# Designing a minibinder against an Archangium DUSAM domain-containing protein

The target is a DUSAM domain-containing protein from Archangium sp.

Target sequence: MSEKDDWQPLRDLARRVLDNNEPLVLTEDVCDLLRRTGGQVALGAEEVEQALSEVPRATGLLREIDRRISEGTLRLTPALLRMYRLRDAGDLEGACRQMEEVLAVEVVPLYRDIASGELEKLKELKR

Starting binder sequence: MKEKEEDAKQEKKNLTLLLELAEYDKYSKKEAKELKKEIKAFLSDKKVSEMIDKTLKNKMKSFLKKLDE

Co-folded model of the target and the binder:
């Protein structure tokens, strides 16, 4: 199952709760969702469990998970597009810099894996 | 030859994933302007646009339209 498919329930919940003001109900399924996605965006298990103790904290957790997904997408998408153009124009140093700038701030493993993978390919081309 | 094909598949996968994730978000005017700038630059670059398939091009064009909302 792709990481996108794994995050769809979290993103749908965030739109309902955070954007449309639906109350968050901490069913077992919602708690499991928050545990899984919290780990996937590099939140600690202890922090996640503490947030699940009451609804206002769990709503903040949902907001933070959603924020990490959104900010990573906003950071990585234009960086990748710039990197591909720079690489294909022969500016391998500029292409590397695009990926390095992402890795300097990104904590989410999925986004880091994409950026680091592209950076390693660029380093092979530079040799 | 196999290396270039695997690279192209991974590039398509990465961009497709990110564009689909981006569908859930709303962007400030500044954020939308930057995304539009980079997507348009990517699509108008002959070297790059020759390397991606029509499906990905259409997805990027569709995203551009959503950024105008």
């Amino acid at each position: 199952m792709s990481e996108k498919d794994d995050w769809q329930p979290l993103r749908d919940l965030a739109r309902r709760v955070l954007d449309n003001n639906e109350p968050l109900v901490l069913t077992e399924d919602v708690c499991d969702l928050l545990r899984r996605t919290g780990g996937q965006v590099a939140l600690g298990a202890e922090e996640v469990e503490q947030a699940l103790s009451e609804v206002p904290r769990a709503t903040g957790l949902l907001r933070e998970i959603d924020r990490r997904i959104s900010e990573g997408t906003l950071r990585l998408t234009p960086a990748l597009l710039r990197m591909y153009r720079l690489r294909d124009a022969g500016d391998l140093e500029g292409a590397c810099r695009q990926m390095e700038e992402v890795l300097a701030v990104e904590v989410v493993p999925l986004y880091r894996d994409i950026a680091s993978g592209e950076l390693e390919k660029l380093k092979e081309l530079k040799r | 030859m196999k290396e270039k094909e695997e690279d192209a598949k991974q590039e398509k996968k990465n961009l497709t994933l990110l564009l689909e994730l981006a569908e859930y978000d709303k962007y400030s005017k500044k954020e939308a302007k930057e995304l539009k700038k980079e997507i348009k630059a990517f699509l108008s670059d002959k070297k790059v646009s020759e390397m991606i398939d029509k499906t990905l091009k259409n997805k990027m064009k569709s995203f551009l339209k959503k950024l105008d909302e």

Every structure and binding outcome here comes from prediction, and none has been measured.

## The target's L81–R85 patch and the binder's first loop

The first mutant is F42V, in binder helix 2, where the phenylalanine rests against target L81 and Y84. It is predicted to be neutral, so the starting sequence remains the working design. Valine keeps L81 and trades Y84 for R85, suggesting that this site does not require an aromatic ring.

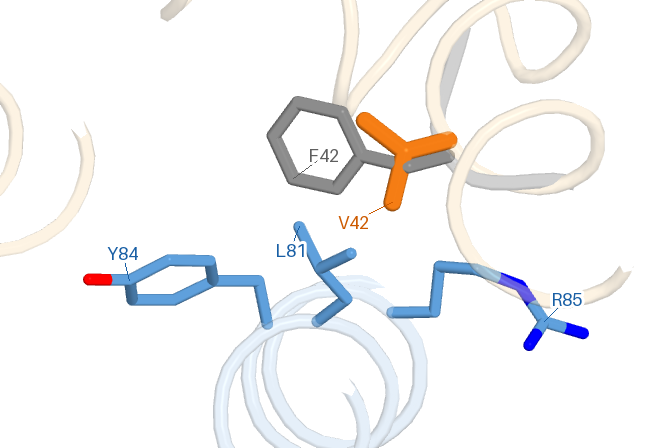
F42V beside target L81, Y84 and R85, with the old side chain gray, the new one orange and target residues blue. The close-ups each come from a single predicted structure, whose polar contacts are dashed; the text follows the consensus of the predictions, so the two can differ.

D25N alters a binder loop residue that forms a salt bridge with target R11 and a hydrogen bond with S70. The prediction is again neutral. Asparagine hydrogen-bonds to target R11, S70 and T73, which may make up for the lost charge pairing.

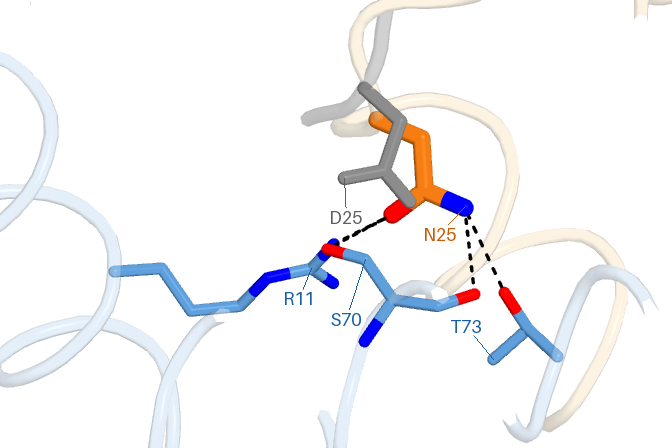
D25N with target R11, S70 and T73.

E11M+E31I replaces two binder glutamates. E11, in helix 1, lies against target Y84 and pairs with R87, but sits near the like-charged E118; E31, in helix 2, touches target L74. Together the substitutions are predicted to be harmless, with no gain. The new side chains keep Y84 and L74 respectively, while both the attraction and the repulsion at position 11 disappear.

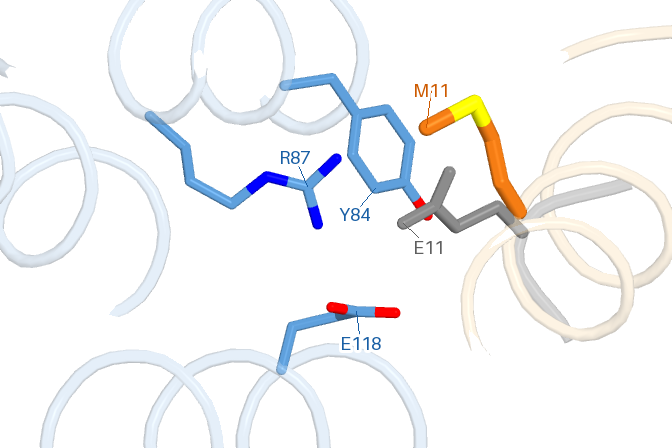
E11M with target Y84, R87 and E118.

E11P+F42K changes the binder glutamate beside target Y84, R87 and E118, along with the phenylalanine on L81 and Y84. This mutant is predicted to be strongly deleterious. Proline still touches Y84 and lysine L81, but binder E38 loses its hold on target P78 and R82. Proline may disrupt helix 1, and lysine brings positive charge to a partly hydrophobic, arginine-lined patch; either or both could be responsible.

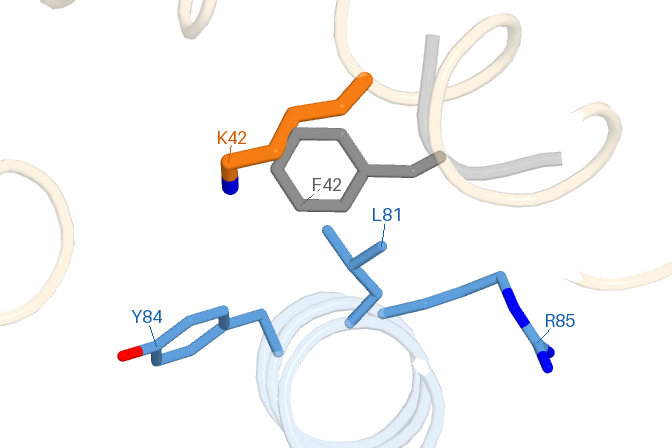
F42K with target L81, Y84 and R85.

In the binder's loop, Y27L replaces a tyrosine that leans on target L74. The change is predicted to be neutral. Leucine makes the same contact, so the ring and hydroxyl appear dispensable.

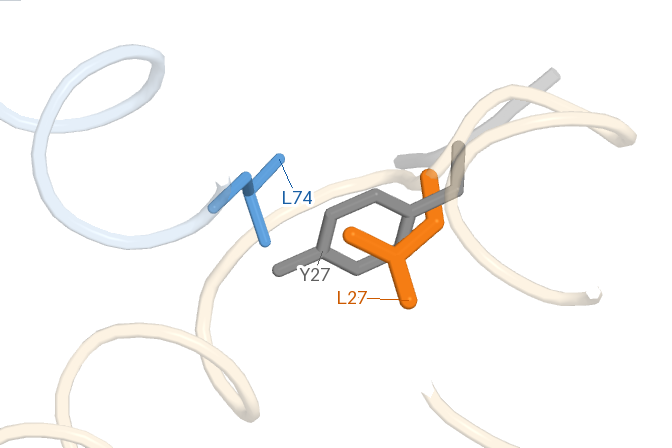
Y27L with target L74.

L15I+D25L pairs a change at binder L15, which contacts target L80, L81 and Y84, with removal of the aspartate bound to target R11 and S70. The predicted effect is neutral. Isoleucine retains L81 and Y84, while the new leucine lies across S70, T73 and L74. Nonpolar contact may be substituting for the loop's lost polar bonds.

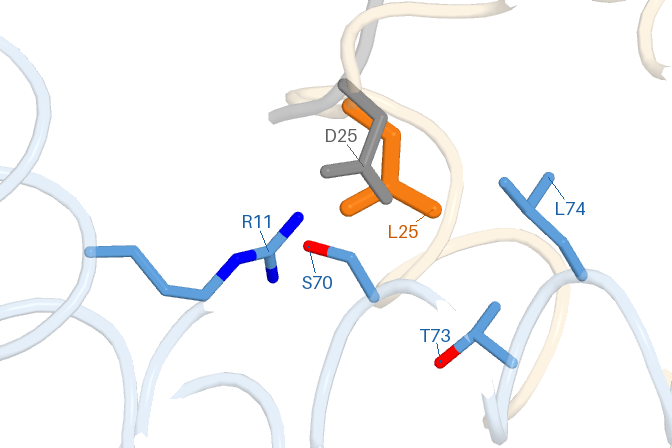
D25L with target R11, S70, T73 and L74.

In D7M+F42I, the binder gives up an aspartate paired with target K121 and the ring resting on L81 and Y84. The combination is predicted to be harmless but no improvement. Methionine finds no stable partner, and isoleucine touches L81 and R85 as valine did. The K121 salt bridge thus seems expendable in this setting.

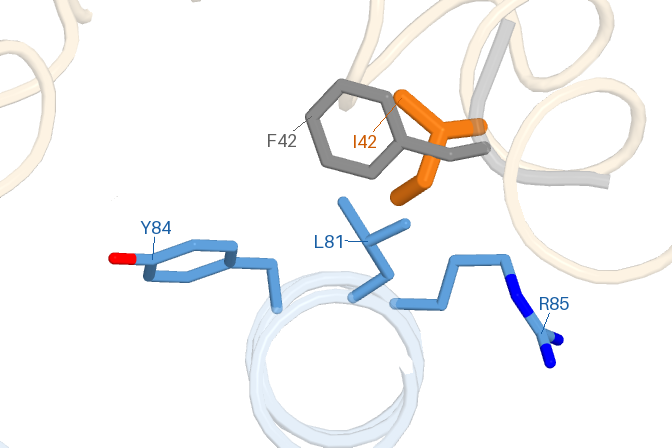
F42I with target L81, Y84 and R85.

## Along helix 1 and its flanks

L17Y enlarges a binder side chain that sits against target K4 and L110. It is predicted to be neutral. Tyrosine keeps L110 and exchanges the K4 contact for a hydrogen bond to the backbone of target D5, apparently an even trade.

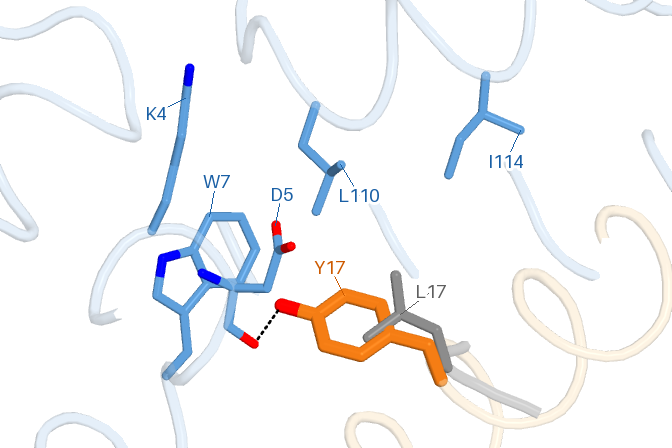
L17Y with target K4, D5, W7, L110 and I114.

Next comes E11M alone, replacing the binder glutamate that touches target Y84, pairs with R87 and lies near E118. This substitution is predicted to be beneficial, and the mutant becomes the working design. Methionine stays on Y84, binder D7 takes over the salt bridge to R87, and binder N14 gains a hydrogen bond to Y84.

An uncharged, flexible side chain probably suits the aromatic surface and avoids repulsion from E118, although binder D7 now approaches that glutamate. The earlier neutral result for E11M+E31I hints that E31I offsets the gain, for reasons the contacts do not reveal.

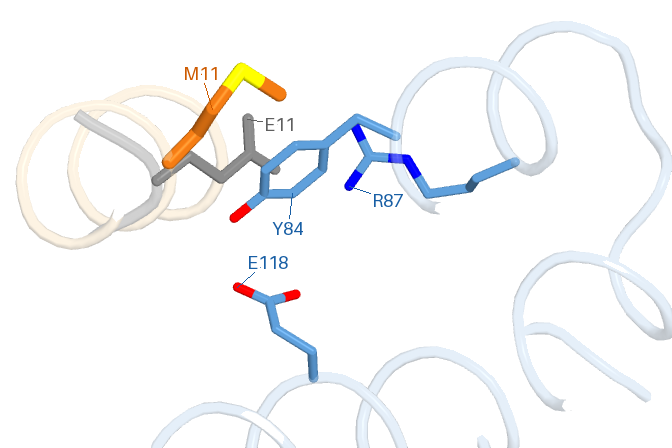
E11M with target Y84, R87 and E118.

D25P+A41I changes the loop aspartate bound to target R11 and S70, plus a helix 2 alanine touching target R85. Relative to the new working design, it is predicted to be harmful. Proline retains only its contact with S70, isoleucine stays on R85, and binder Y24 loses target Q8. Since asparagine and leucine were tolerated at position 25, lost charge alone is an unlikely explanation. Proline's backbone constraint or extra bulk at position 41 may matter more.

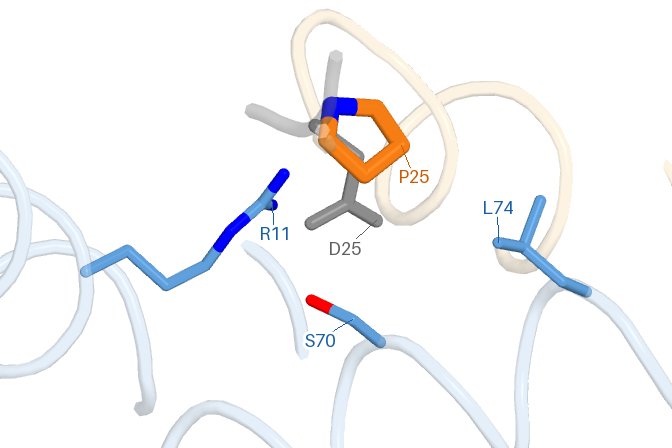
D25P with target R11, S70 and L74.

Q10V+E20R involves two peripheral binder residues: Q10 only grazes target E118 and K121, and E20 touches target K4. The outcome is predicted to be neutral. Valine remains just as marginal and arginine makes no lasting contact, consistent with neither position contributing much.

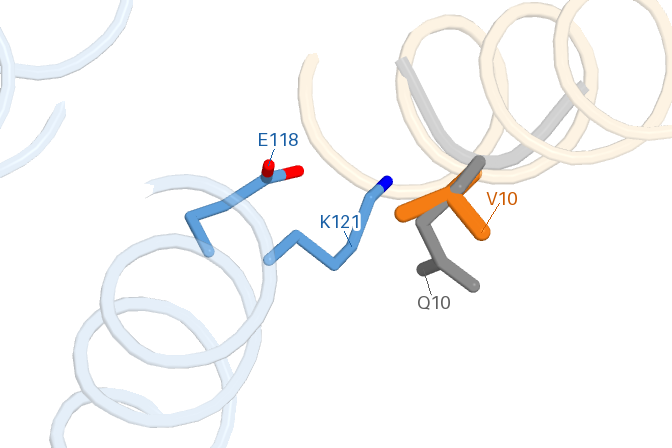
Q10V with target E118 and K121.

In L21Q+F42V, the outgoing leucine contacts target W7 and Y111 and hydrogen-bonds to R11 through its backbone, while the phenylalanine now touches L81, Y84 and R85. The pair is predicted to be helpful, and both substitutions join E11M in the working design. Glutamine keeps W7 and the backbone bond, trades Y111 for I69 and T73, and adds a side-chain hydrogen bond to target R11. Valine sits on L81 and R85.

Glutamine plausibly suits this mixed site because its carbon stem can pack while its amide accepts a hydrogen bond. F42V alone was neutral in the starting design, which points toward L21Q, but that substitution is not tested separately.

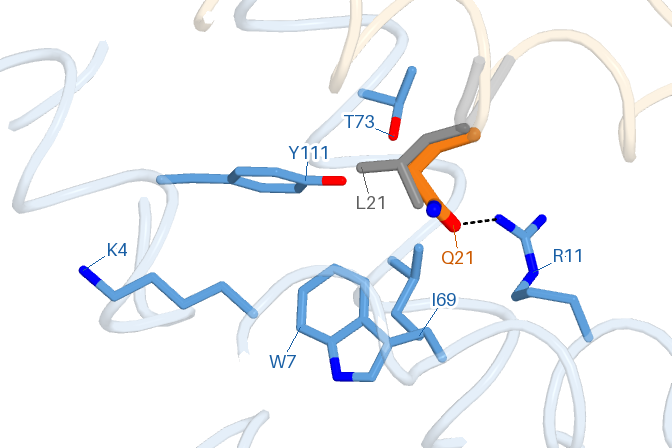
L21Q with target K4, W7, R11, I69, T73 and Y111.

## Helix 1 against the target's nonpolar surface

M11Y+L17K replaces the binder methionine on target Y84 and the leucine on target L110. This mutant is predicted to be deleterious and is set aside. Tyrosine still meets Y84, whereas lysine leaves L110 and hydrogen-bonds to the backbone of target D5. The tolerated L17Y made that bond while keeping L110, so lost hydrophobic contact is a plausible cause, though the ring at position 11 may also cost something.

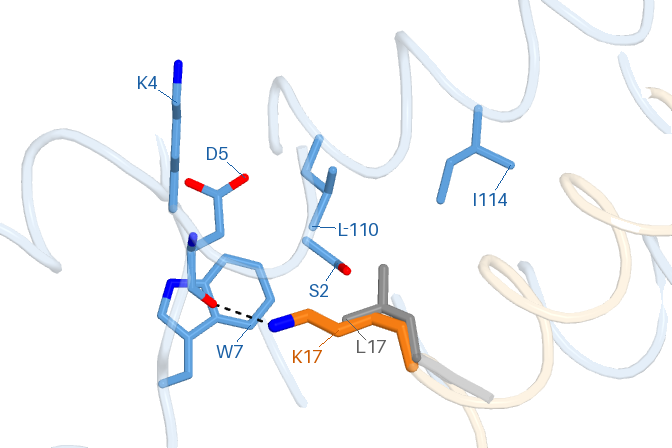
L17K with target S2, K4, D5, W7, L110 and I114.

L17F+M60L changes that same leucine on target L110, together with a helix 4 methionine that scarcely reaches target L81. The prediction is neutral. Phenylalanine holds L110 and adds target W7, while the new leucine has no consistent target contact. Position 17 again seems to accept a ring that preserves the hydrophobic contact.

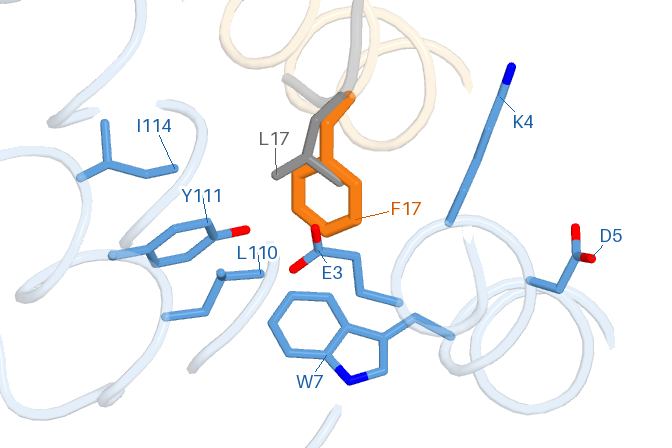
L17F with target E3, K4, D5, W7, L110, Y111 and I114.

L15I now appears alone, at a binder position touching target L81 and Y84. It is predicted to be harmless, without benefit. Isoleucine keeps both partners, so moving the side-chain branch seems to matter little.

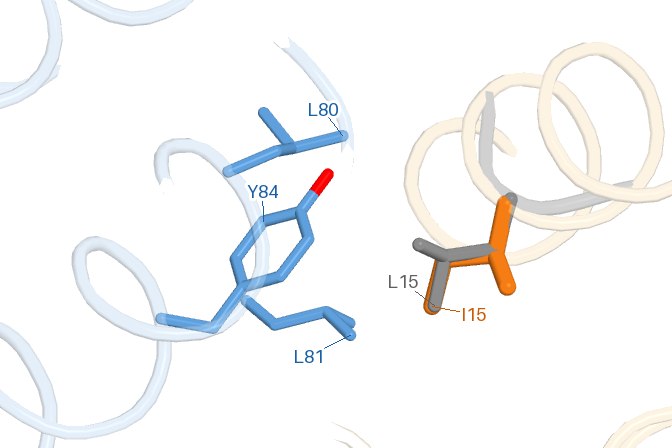
L15I with target L80, L81 and Y84.

L15M offers an unbranched replacement for the same leucine on target L81 and Y84. This too is predicted to be neutral, and the leucine stays. Methionine additionally reaches target L80, a reminder that more contact need not mean better predicted binding.

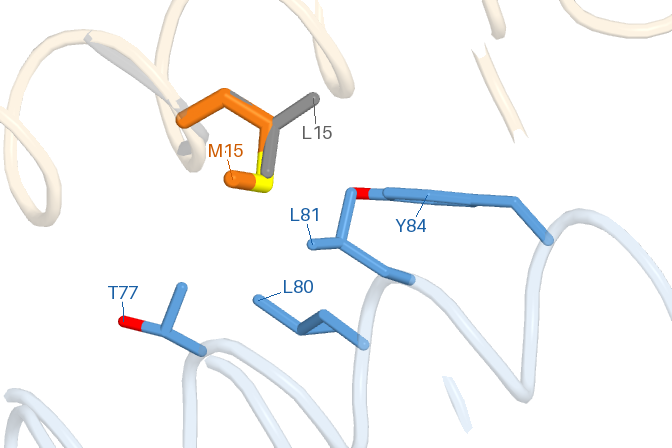
L15M with target T77, L80, L81 and Y84.

Q21Y+Y27M replaces the binder glutamine that touches target W7, I69 and T73 and bonds to R11, as well as the loop tyrosine on target L74. The combination is predicted to be harmful. The new tyrosine hydrogen-bonds to the backbone of target D5 but loses I69 and the side-chain bond to R11; methionine keeps L74. Binder Y24 also loses target R11 and R15, which binder E23 picks up in salt bridges. Because Y27L was tolerated, the ring at position 21 is the likelier culprit, though this pair cannot establish that.

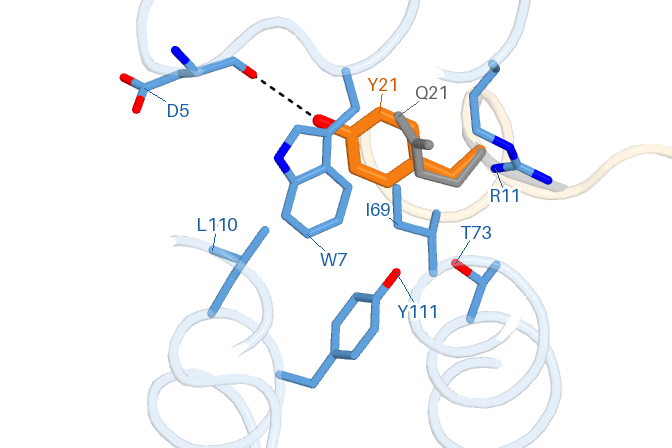
Q21Y with target D5, W7, R11, I69, T73, L110 and Y111.

L18Y enlarges a binder leucine nestled among target T73, L76 and Y111. The substitution is predicted to be deleterious. Tyrosine loses those partners and touches T77 instead, while binder N14 loses target I114 and binder L15 loses L81 and Y84. The ring is probably too large for the site and displaces the neighbouring stretch of helix.

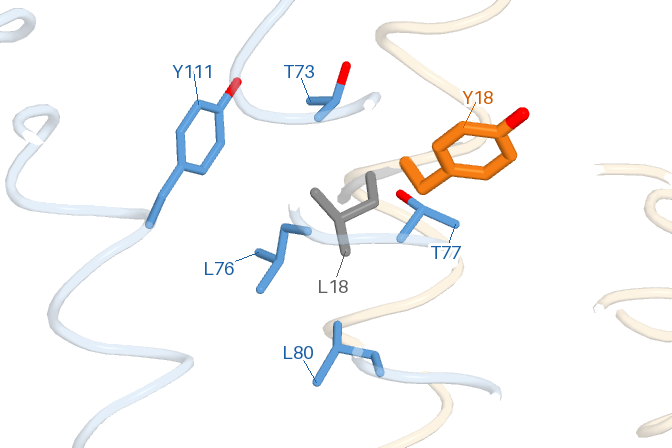
L18Y with target T73, L76, T77, L80 and Y111.

## What this target wants from a binder

The best design overall carries E11M+L21Q+F42V. It is predicted to bind better than the starting sequence, with a confidently modelled interface.

Final binder sequence: MKEKEEDAKQMKKNLTLLLEQAEYDKYSKKEAKELKKEIKAVLSDKKVSEMIDKTLKNKMKSFLKKLDE

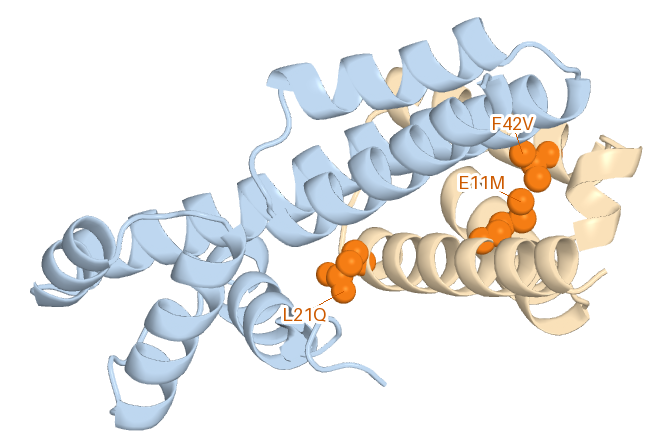
The final complex, with the target pale blue, the binder pale orange and side chains that differ from the start shown as orange spheres.

The predictions favor a largely nonpolar face on binder helix 1: methionine at 11 against target Y84, an aliphatic residue at 15 against L81 and Y84, leucine or an aromatic residue at 17 against L110, and leucine at 18 among T73, L76 and Y111. At position 21 they favor glutamine, which combines packing with a hydrogen bond to target R11.

The binder's loop and helix 2 appear more permissive. Position 25 accepts aspartate, asparagine or leucine, position 27 tyrosine or leucine, and position 42 phenylalanine, valine or isoleucine. Binder E38 pairs with target R82 and R85, and binder L35 and V48 add nonpolar contact, but their preferences are untested.

The clearest thing to avoid is tyrosine at 18. Proline at 11 or 25, lysine at 17 or 42, tyrosine at 11 or 21, isoleucine at 41 and methionine at 27 also warrant caution, though each appears only in a pair predicted to be harmful and cannot be blamed individually.